Biochemist: The target is a type II toxin-antitoxin system RelE/ParE family toxin from the Terrabacteria group: MIVPKSVARDLKKLPRGDIARLFGTLESLASDPRPPGCVKLKTKDLGEYRVRVGSYRILYDIDDGELAVAIIAVKRRAEDTYKK

The starting nanobody, numbered sequentially along its chain, is: QVQLVESGGGLVQAGGSLRLSCAASGSNLIIDYTGWYRQAPGKQRDFLAVIDSGGGTDYADSVKGRFTISRDNAKNTAYLQMNSLKVEDTAVYYCAALILSDGYELYWGQGTQVTVSS

The predicted pose of the binder on its target:
Amino acid sequence: MIVPKSVARDLKKLPRGDIARLFGTLESLASDPRPPGCVKLKTKDLGEYRVRVGSYRILYDIDDGELAVAIIAVKRRAEDTYKK
Amino acid sequence: QVQLVESGGGLVQAGGSLRLSCAASGSNLIIDYTGWYRQAPGKQRDFLAVIDSGGGTDYADSVKGRFTISRDNAKNTAYLQMNSLKVEDTAVYYCAALILSDGYELYWGQGTQVTVSS
């Protein structure tokens, strides 16, 4: 699983309980990149896929050839979607 | 690089207590978050408790009031005090360390079995 430094900095700003819950889902994506409830997005600039974790969305790409997941962003649901 | 070793698991009667330890080793151990998780066979790994570098804590609702996370910085060791144990607490317990200061680094321990008998 690939997590860019910009995403790591954004994660560090989150409340501790939120980051602890988010990273359980992040690790699950490494082994199951298309879990129930994942959504394929139409807008490529926002990543290929989205999953929800509480008040957050994880935006990510899947490389089926490398069997890898690249994290694009972790955002609060309505706030982050609206700003883009 | 960080290595995590859990200890303190075992068999305990319902209503009993256990204290788990998570000892971290490696060079320059500046860990942003240390967490405890558990996984029963065939189930997802569940969040239990987290402690940040400043000592702030958070808990899953299912264990709040029964479990306490703490840390001894001199020993680079985190603890999970588990009180009023129930059969439903039977699982493999994992600690995790997350470092975000220079990218994303996540480390897991090997797990320690906790079995609660009635």

Structural biologist: Every structure and outcome here is a computational prediction, with no assay behind it.

Biochemist: What happens with alanine in place of the nanobody's Thr57, alanine in place of Tyr104 and phenylalanine in place of Leu106?

Structural biologist: In CDR2, Thr57's backbone hydrogen-bonds to the toxin's Arg16. In CDR3, Tyr104 contacts the toxin's Met1, Val3, Leu11 and Leu26, and Leu106 its Phe23 and Glu27. The prediction is essentially unchanged, so the starting design remains the parent sequence. Ala57 keeps the backbone bond, Ala104 meets the toxin's Val3 and Ala8, and Phe106 covers its Met1, Val3 and Phe23, perhaps replacing the lost ring.

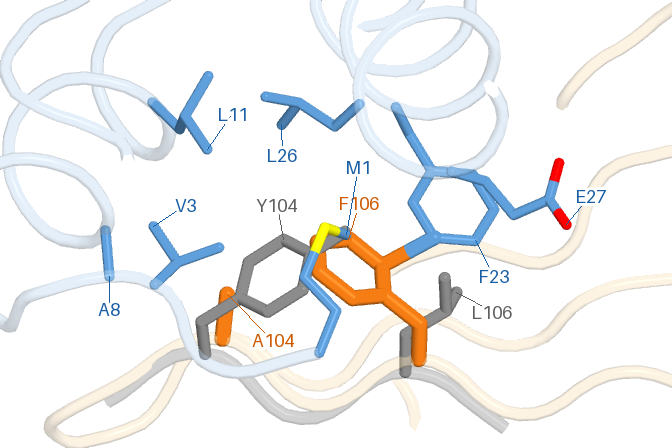
Alanine in place of Tyr104 and phenylalanine in place of Leu106 near Met1, Val3 and Phe23, with old side chains gray, new ones orange and toxin residues blue. Dashes in these pictures mark polar contacts in a single prediction; the text counts only contacts that most of the models share.

Biochemist: And glutamine in place of Ser101?

Structural biologist: This CDR3 serine only grazes the toxin's Lys12. The candidate comes out level and is set aside. Glutamine makes the same marginal contact, so its length apparently adds little.

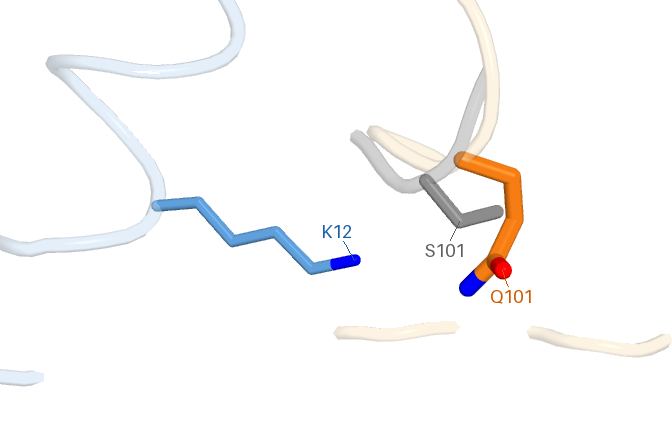
Glutamine in place of Ser101, beside the toxin's Lys12.

Biochemist: What about valine in place of both Leu98 and Tyr104?

Structural biologist: Leu98, in CDR3, rests on the toxin's Phe23, and Tyr104 on the hydrophobic patch around its Val3. There is no clear predicted change, and neither mutation stays. Both valines touch Phe23, while new framework contacts with the toxin's Gly24, Glu27 and Ser28 may offset those lost at its Lys12 and Arg16.

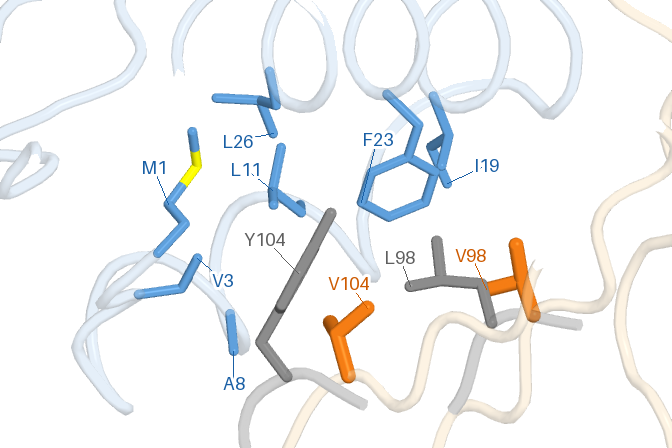
Valine in place of Leu98 and Tyr104, near the toxin's Val3, Ala8 and Phe23.

Biochemist: Suppose we take glycine in place of Ser53, glycine in place of Asp102 and methionine in place of Leu106?

Structural biologist: Ser53, in CDR2, has no steady partner. Asp102, in CDR3, forms a salt bridge with the toxin's Lys5, and Leu106 touches its Phe23 and Glu27. This is a predicted gain, and the candidate becomes the parent sequence. Methionine keeps leucine's partners, neither glycine makes a lasting contact, and the salt bridge goes, as does Asp32's with the toxin's Lys12. The contacts don't explain the gain, and no single mutation can take credit.

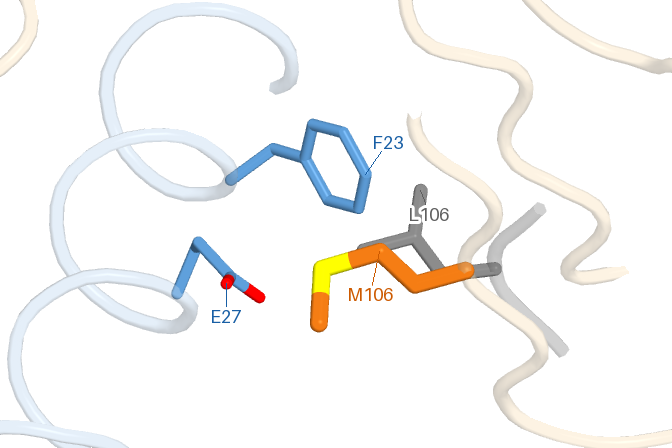
Methionine in place of Leu106, with the toxin's Phe23 and Glu27.

Biochemist: How about asparagine in place of Asp58, methionine in place of Leu98 and isoleucine in place of Leu100?

Structural biologist: Asp58, in CDR2, lies against the toxin's Arg16 and Gly17, Leu98 against its Phe23, and Leu100 against its Leu11 and Lys12. The result is a predicted tie, so the parent sequence stands. Asn58 trades Arg16 for a hydrogen bond to the toxin's Arg21, Met98 adds its Ala20, and Ile100 adds Phe23. These conservative swaps seem to redistribute contacts without improving the fit.

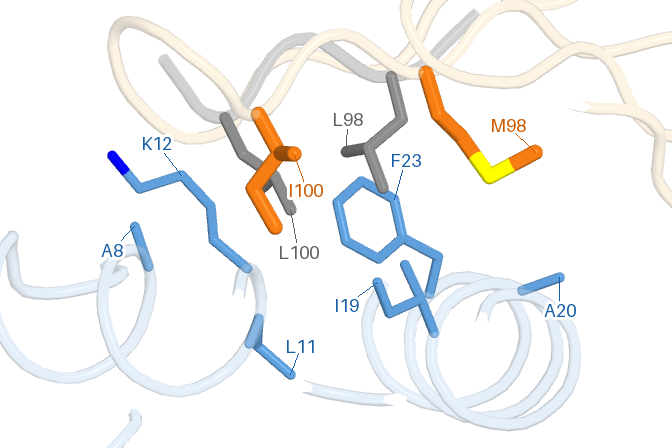
Methionine in place of Leu98 and isoleucine in place of Leu100, near the toxin's Leu11, Lys12, Ala20 and Phe23.

Biochemist: And leucine in place of Asp32, with glutamine in place of Ser101?

Structural biologist: Asp32, in CDR1, now has no steady contact, and Ser101 skims the toxin's Lys12. The pair brings a predicted gain, and both are carried forward. Leu32 only brushes Lys12, and Gln101 has no regular partner. However, Tyr104 gains a backbone-to-backbone hydrogen bond with the toxin's Val3, Leu98 reaches Val3 too, and the nanobody's Tyr33 meets the toxin's Phe23. Better seating of the loops may be the reason. Glutamine alone did nothing earlier, which hints at leucine without isolating it.

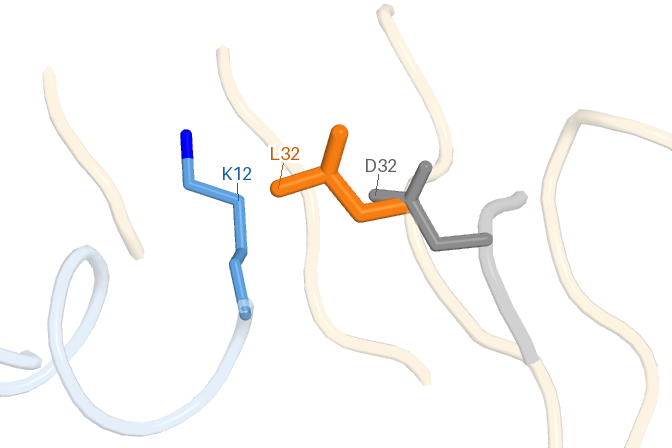
Leucine in place of Asp32, beside the toxin's Lys12.

Biochemist: What does tryptophan in place of Glu105 do?

Structural biologist: Glu105, in CDR3, leans on the toxin's Ile2. The prediction holds steady, and glutamate stays. Tryptophan also touches just Ile2, so its large ring seems to find nothing more to cover.

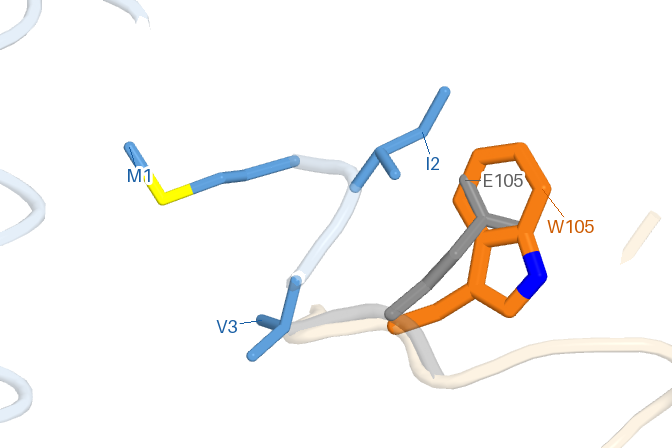
Tryptophan in place of Glu105, by the toxin's Met1, Ile2 and Val3.

Biochemist: And arginine in place of Tyr104?

Structural biologist: Besides its backbone bond, the tyrosine now contacts the toxin's Val3, Lys5 and Ala8 and hydrogen-bonds to its Lys12. A large predicted loss follows, and the mutation is dropped. No reliable binding arrangement emerges. Since alanine and valine were tolerated in earlier combinations, positive charge near two lysines is a likelier cause than losing the ring alone.

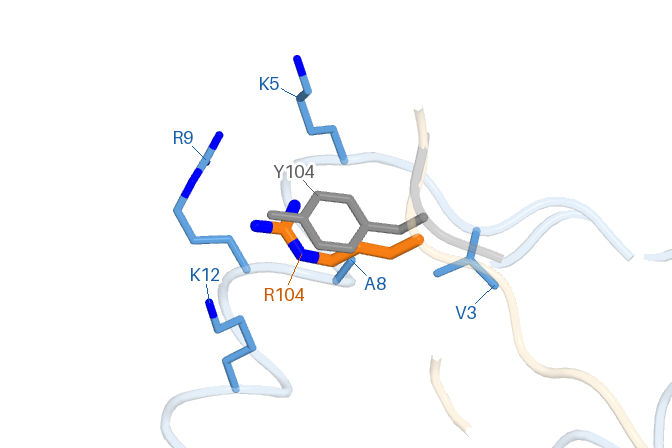
Arginine in place of Tyr104, among the toxin's Val3, Lys5, Ala8, Arg9 and Lys12.

Biochemist: What about arginine in place of Leu32, asparagine in place of Asp52 and glycine in place of Asp58?

Structural biologist: Leu32 lightly touches the toxin's Lys12. Asp52, in CDR2, forms a salt bridge with its Arg16, and Asp58 lies along Arg16 and Gly17. The predicted loss is large, so the parent sequence is kept. The complex cannot be modelled with confidence. Adding a positive charge and removing two negative ones plausibly suits this basic surface poorly, though the effects can't be separated.

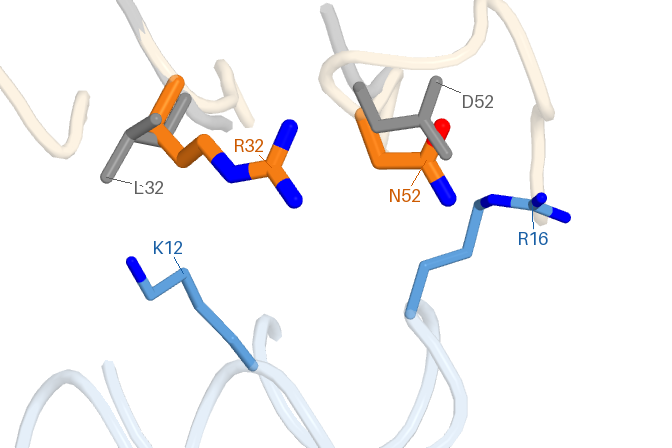
Arginine in place of Leu32 and asparagine in place of Asp52, overlaid on the parent pose by the toxin's Lys12 and Arg16.

Biochemist: What if we have leucine in place of Met106, the original residue?

Structural biologist: Met106 pairs its backbone with the toxin's Met1 and contacts Met1 and the toxin's Phe23 and Leu26. Here we get a predicted gain, and a new parent sequence. Leucine keeps the backbone bond and the contacts with Phe23 and Leu26, but no longer rests against Met1. Its branched, less flexible side chain may fit this hydrophobic patch better in the current pose.

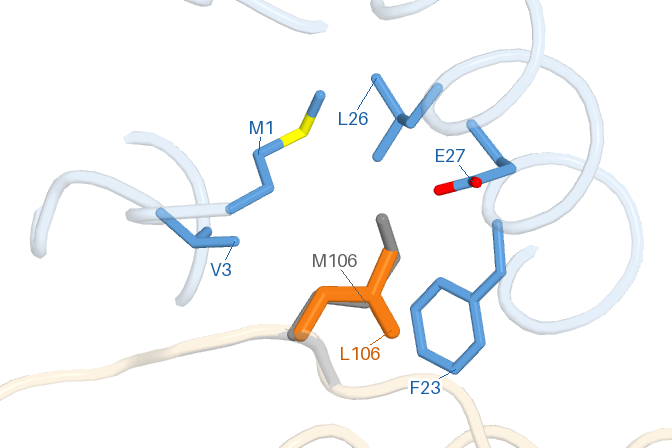
Leucine in place of Met106, near the toxin's Met1, Phe23 and Leu26.

Biochemist: And tryptophan in place of Leu32, with threonine in place of Asp58?

Structural biologist: Leu32 now rests against the toxin's Lys12, and Asp58 against its Arg16 and Gly17. Together they give a large predicted loss and are discarded. The nanobody's placement becomes uncertain. Tryptophan may be too bulky, or threonine may fit poorly. Asparagine at 58 was tolerated earlier, so lost charge alone is a doubtful explanation.

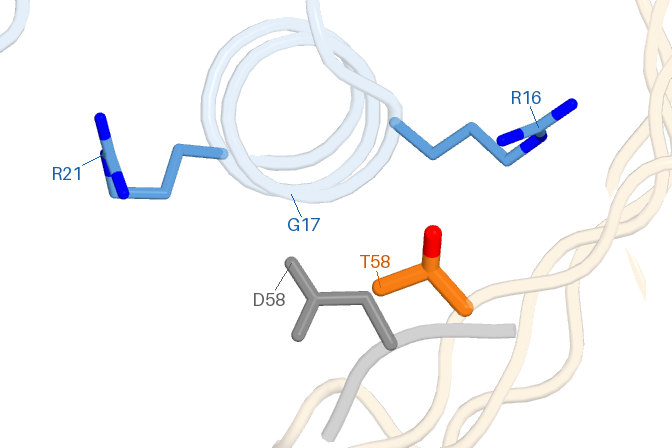
Threonine in place of Asp58, with the toxin's Arg16, Gly17 and Arg21.

Biochemist: How about serine in place of Gly53, serine in place of Gln101 and glutamine in place of Glu105?

Structural biologist: Only Glu105 has a steady partner, the toxin's Ile2. Neither gain nor loss is predicted, and the parent sequence stays. The serines make no lasting contact, while Gln105 touches Ile2 and the toxin's Met1. Positions 53 and 101 therefore seem to matter little.

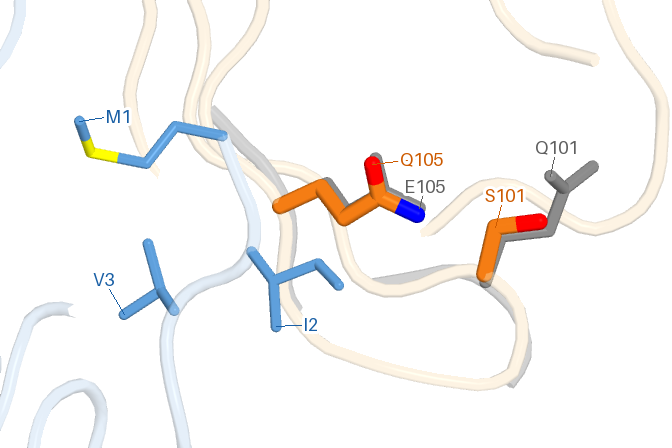
Glutamine in place of Glu105 and serine in place of Gln101, with the toxin's Met1, Ile2 and Val3.

Biochemist: And glutamate in place of Gly56, with glutamine in place of Glu105?

Structural biologist: Gly56, in CDR2, is just within reach of the toxin's Arg16, and Glu105 touches its Ile2. The candidate is predicted to be on par and is not adopted. Gln105 again adds the toxin's Met1. Glu56 lies against Arg16 without a salt bridge, while Thr57 loses its backbone bond to that arginine, possibly cancelling any benefit.

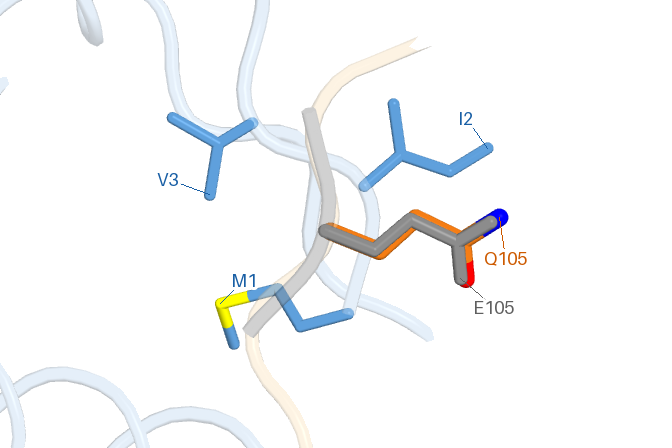
Glutamine in place of Glu105, beside the toxin's Met1, Ile2 and Val3.

Biochemist: What comes of glutamate in place of Asp52, arginine in place of Tyr104 and tyrosine in place of Leu106?

Structural biologist: Asp52 pairs with the toxin's Arg16, Tyr104 spans its Val3, Lys5, Ala8 and Lys12, and Leu106 sits on its Phe23 and Leu26. The candidate suffers a large predicted loss and goes no further. There is no dependable model of its contacts. Arg104 was damaging alone and could account for this, so we learn little about the other two.

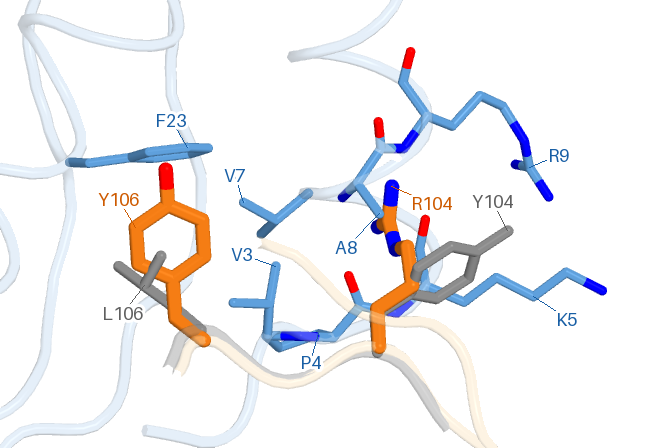
Arginine in place of Tyr104 and tyrosine in place of Leu106, overlaid on the parent pose near the toxin's Val3, Lys5 and Phe23.

Biochemist: And glycine in place of Val50?

Structural biologist: This CDR2 valine sits against the toxin's helix at Arg16 and Ala20. Removing its side chain causes a large predicted loss, so valine stays. No convincing complex forms in the model. Glycine probably leaves a cavity, and may also loosen the nanobody's strand.

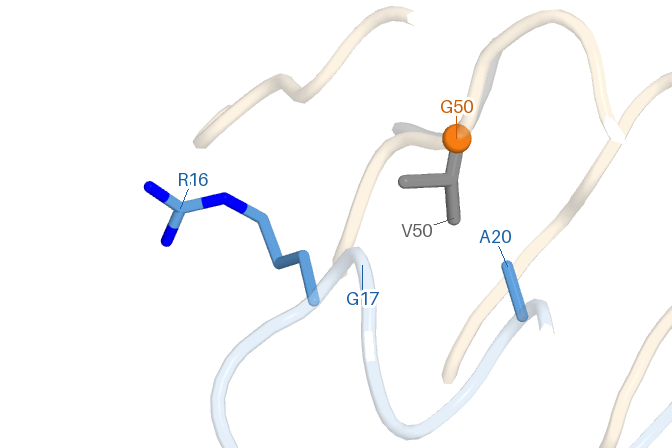
Glycine in place of Val50, facing the toxin's Arg16, Gly17 and Ala20.

Biochemist: What about tyrosine in place of both Gly56 and Glu105?

Structural biologist: The glycine grazes the toxin's Arg16, and the glutamate contacts its Ile2. The prediction hardly moves, and neither is kept. Tyr56 lies on Arg16 and Tyr105 on Ile2, but Thr57's bond to Arg16 and Tyr104's to the toxin's Lys12 disappear. Both sites seem to have room for a ring without rewarding it.

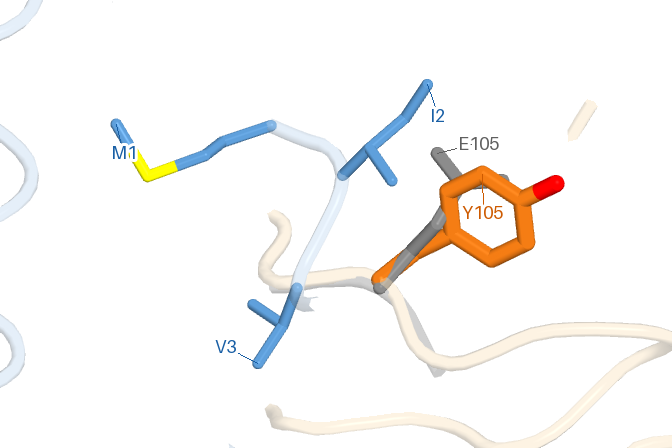
Tyrosine in place of Glu105, with the toxin's Met1, Ile2 and Val3.

Biochemist: And leucine in place of Asp52?

Structural biologist: Asp52 holds the salt bridge to the toxin's Arg16. This single mutation produces a large predicted loss and is rejected. The binding geometry is left unresolved. Leucine is similar in shape but cannot pair with arginine, which suggests the charged interaction matters.

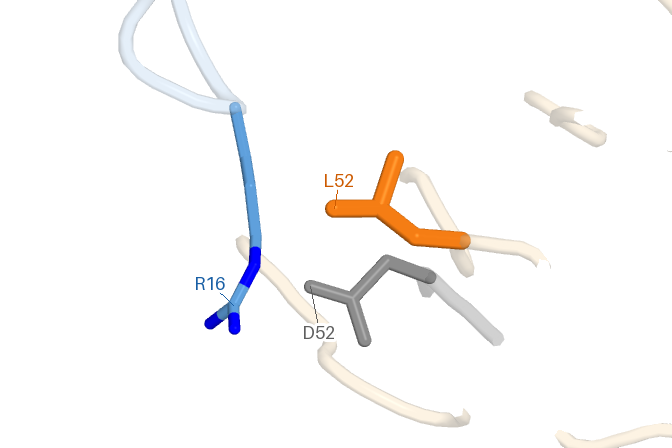
Leucine in place of Asp52, opposite the toxin's Arg16.

Biochemist: Suppose we take phenylalanine in place of Tyr104 and glutamate in place of Leu106?

Structural biologist: Tyr104 hydrogen-bonds to the toxin's Val3 and Lys12, and Leu106 covers its Phe23 and Leu26. The outcome is a large predicted loss, leaving the parent sequence in place. No trustworthy pose results. Phenylalanine lacks the hydroxyl that can bond to lysine, and glutamate puts charge on a hydrophobic patch. I suspect the glutamate more, but neither is isolated.

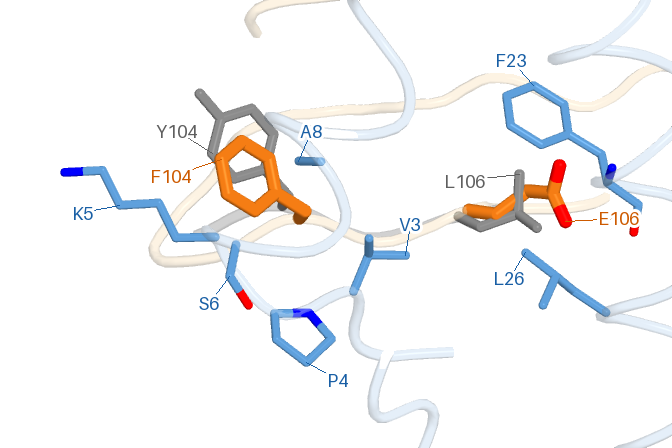
Phenylalanine in place of Tyr104 and glutamate in place of Leu106, overlaid on the parent pose near the toxin's Val3, Phe23 and Leu26.

Biochemist: And isoleucine in place of Glu105?

Structural biologist: Glu105 rests on the toxin's Ile2. No real change is predicted, so glutamate remains. Isoleucine only brushes the toxin's Met1, suggesting again that this side chain contributes little.

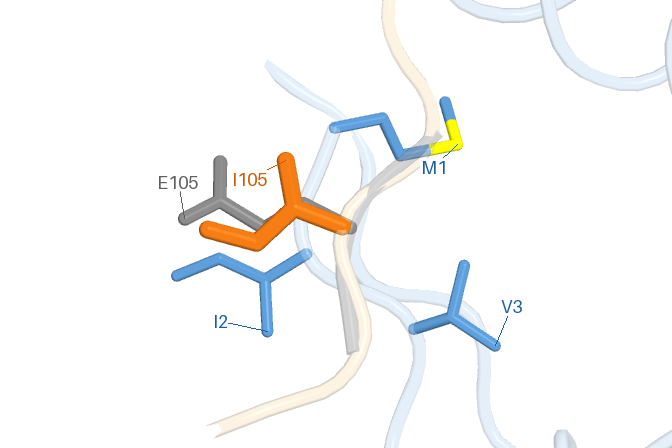
Isoleucine in place of Glu105, near the toxin's Met1, Ile2 and Val3.

Biochemist: Which design comes out best overall?

Structural biologist: The parent sequence with leucine in place of Asp32, glycine in place of Ser53, glutamine in place of Ser101 and glycine in place of Asp102. It shows a large predicted gain over the start, with a moderately confident interface: QVQLVESGGGLVQAGGSLRLSCAASGSNLIILYTGWYRQAPGKQRDFLAVIDGGGGTDYADSVKGRFTISRDNAKNTAYLQMNSLKVEDTAVYYCAALILQGGYELYWGQGTQVTVSS

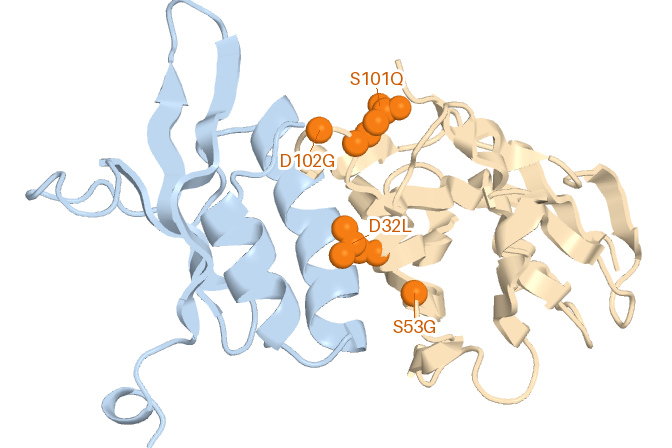
The final complex, with the toxin pale blue, the nanobody pale orange and side chains that differ from the start as orange spheres.

Biochemist: So what does this toxin want from a binder?

Structural biologist: Along its helix, the predictions favor aspartate at nanobody position 52 to pair with the toxin's Arg16, and a compact hydrophobic residue at 50 against its Ala20. The nanobody's Tyr33, Tyr37, Phe47 and Trp108 also line this surface, though none was varied. In CDR3, they favor Tyr104 and Leu106 with their backbones bonded to the toxin's Val3 and Met1, and hydrophobic side chains at 98 and 106 against its Phe23. Leucine suits 32, while 53, 56, 101 and 105 look permissive.

They argue against positive charge at 104, stripping the side chain from 50 and replacing the acid at 52 with a hydrophobic residue. Less certainly, since these changes came in combinations, they disfavor charge at 106, arginine or tryptophan at 32, and glycine or threonine at 58.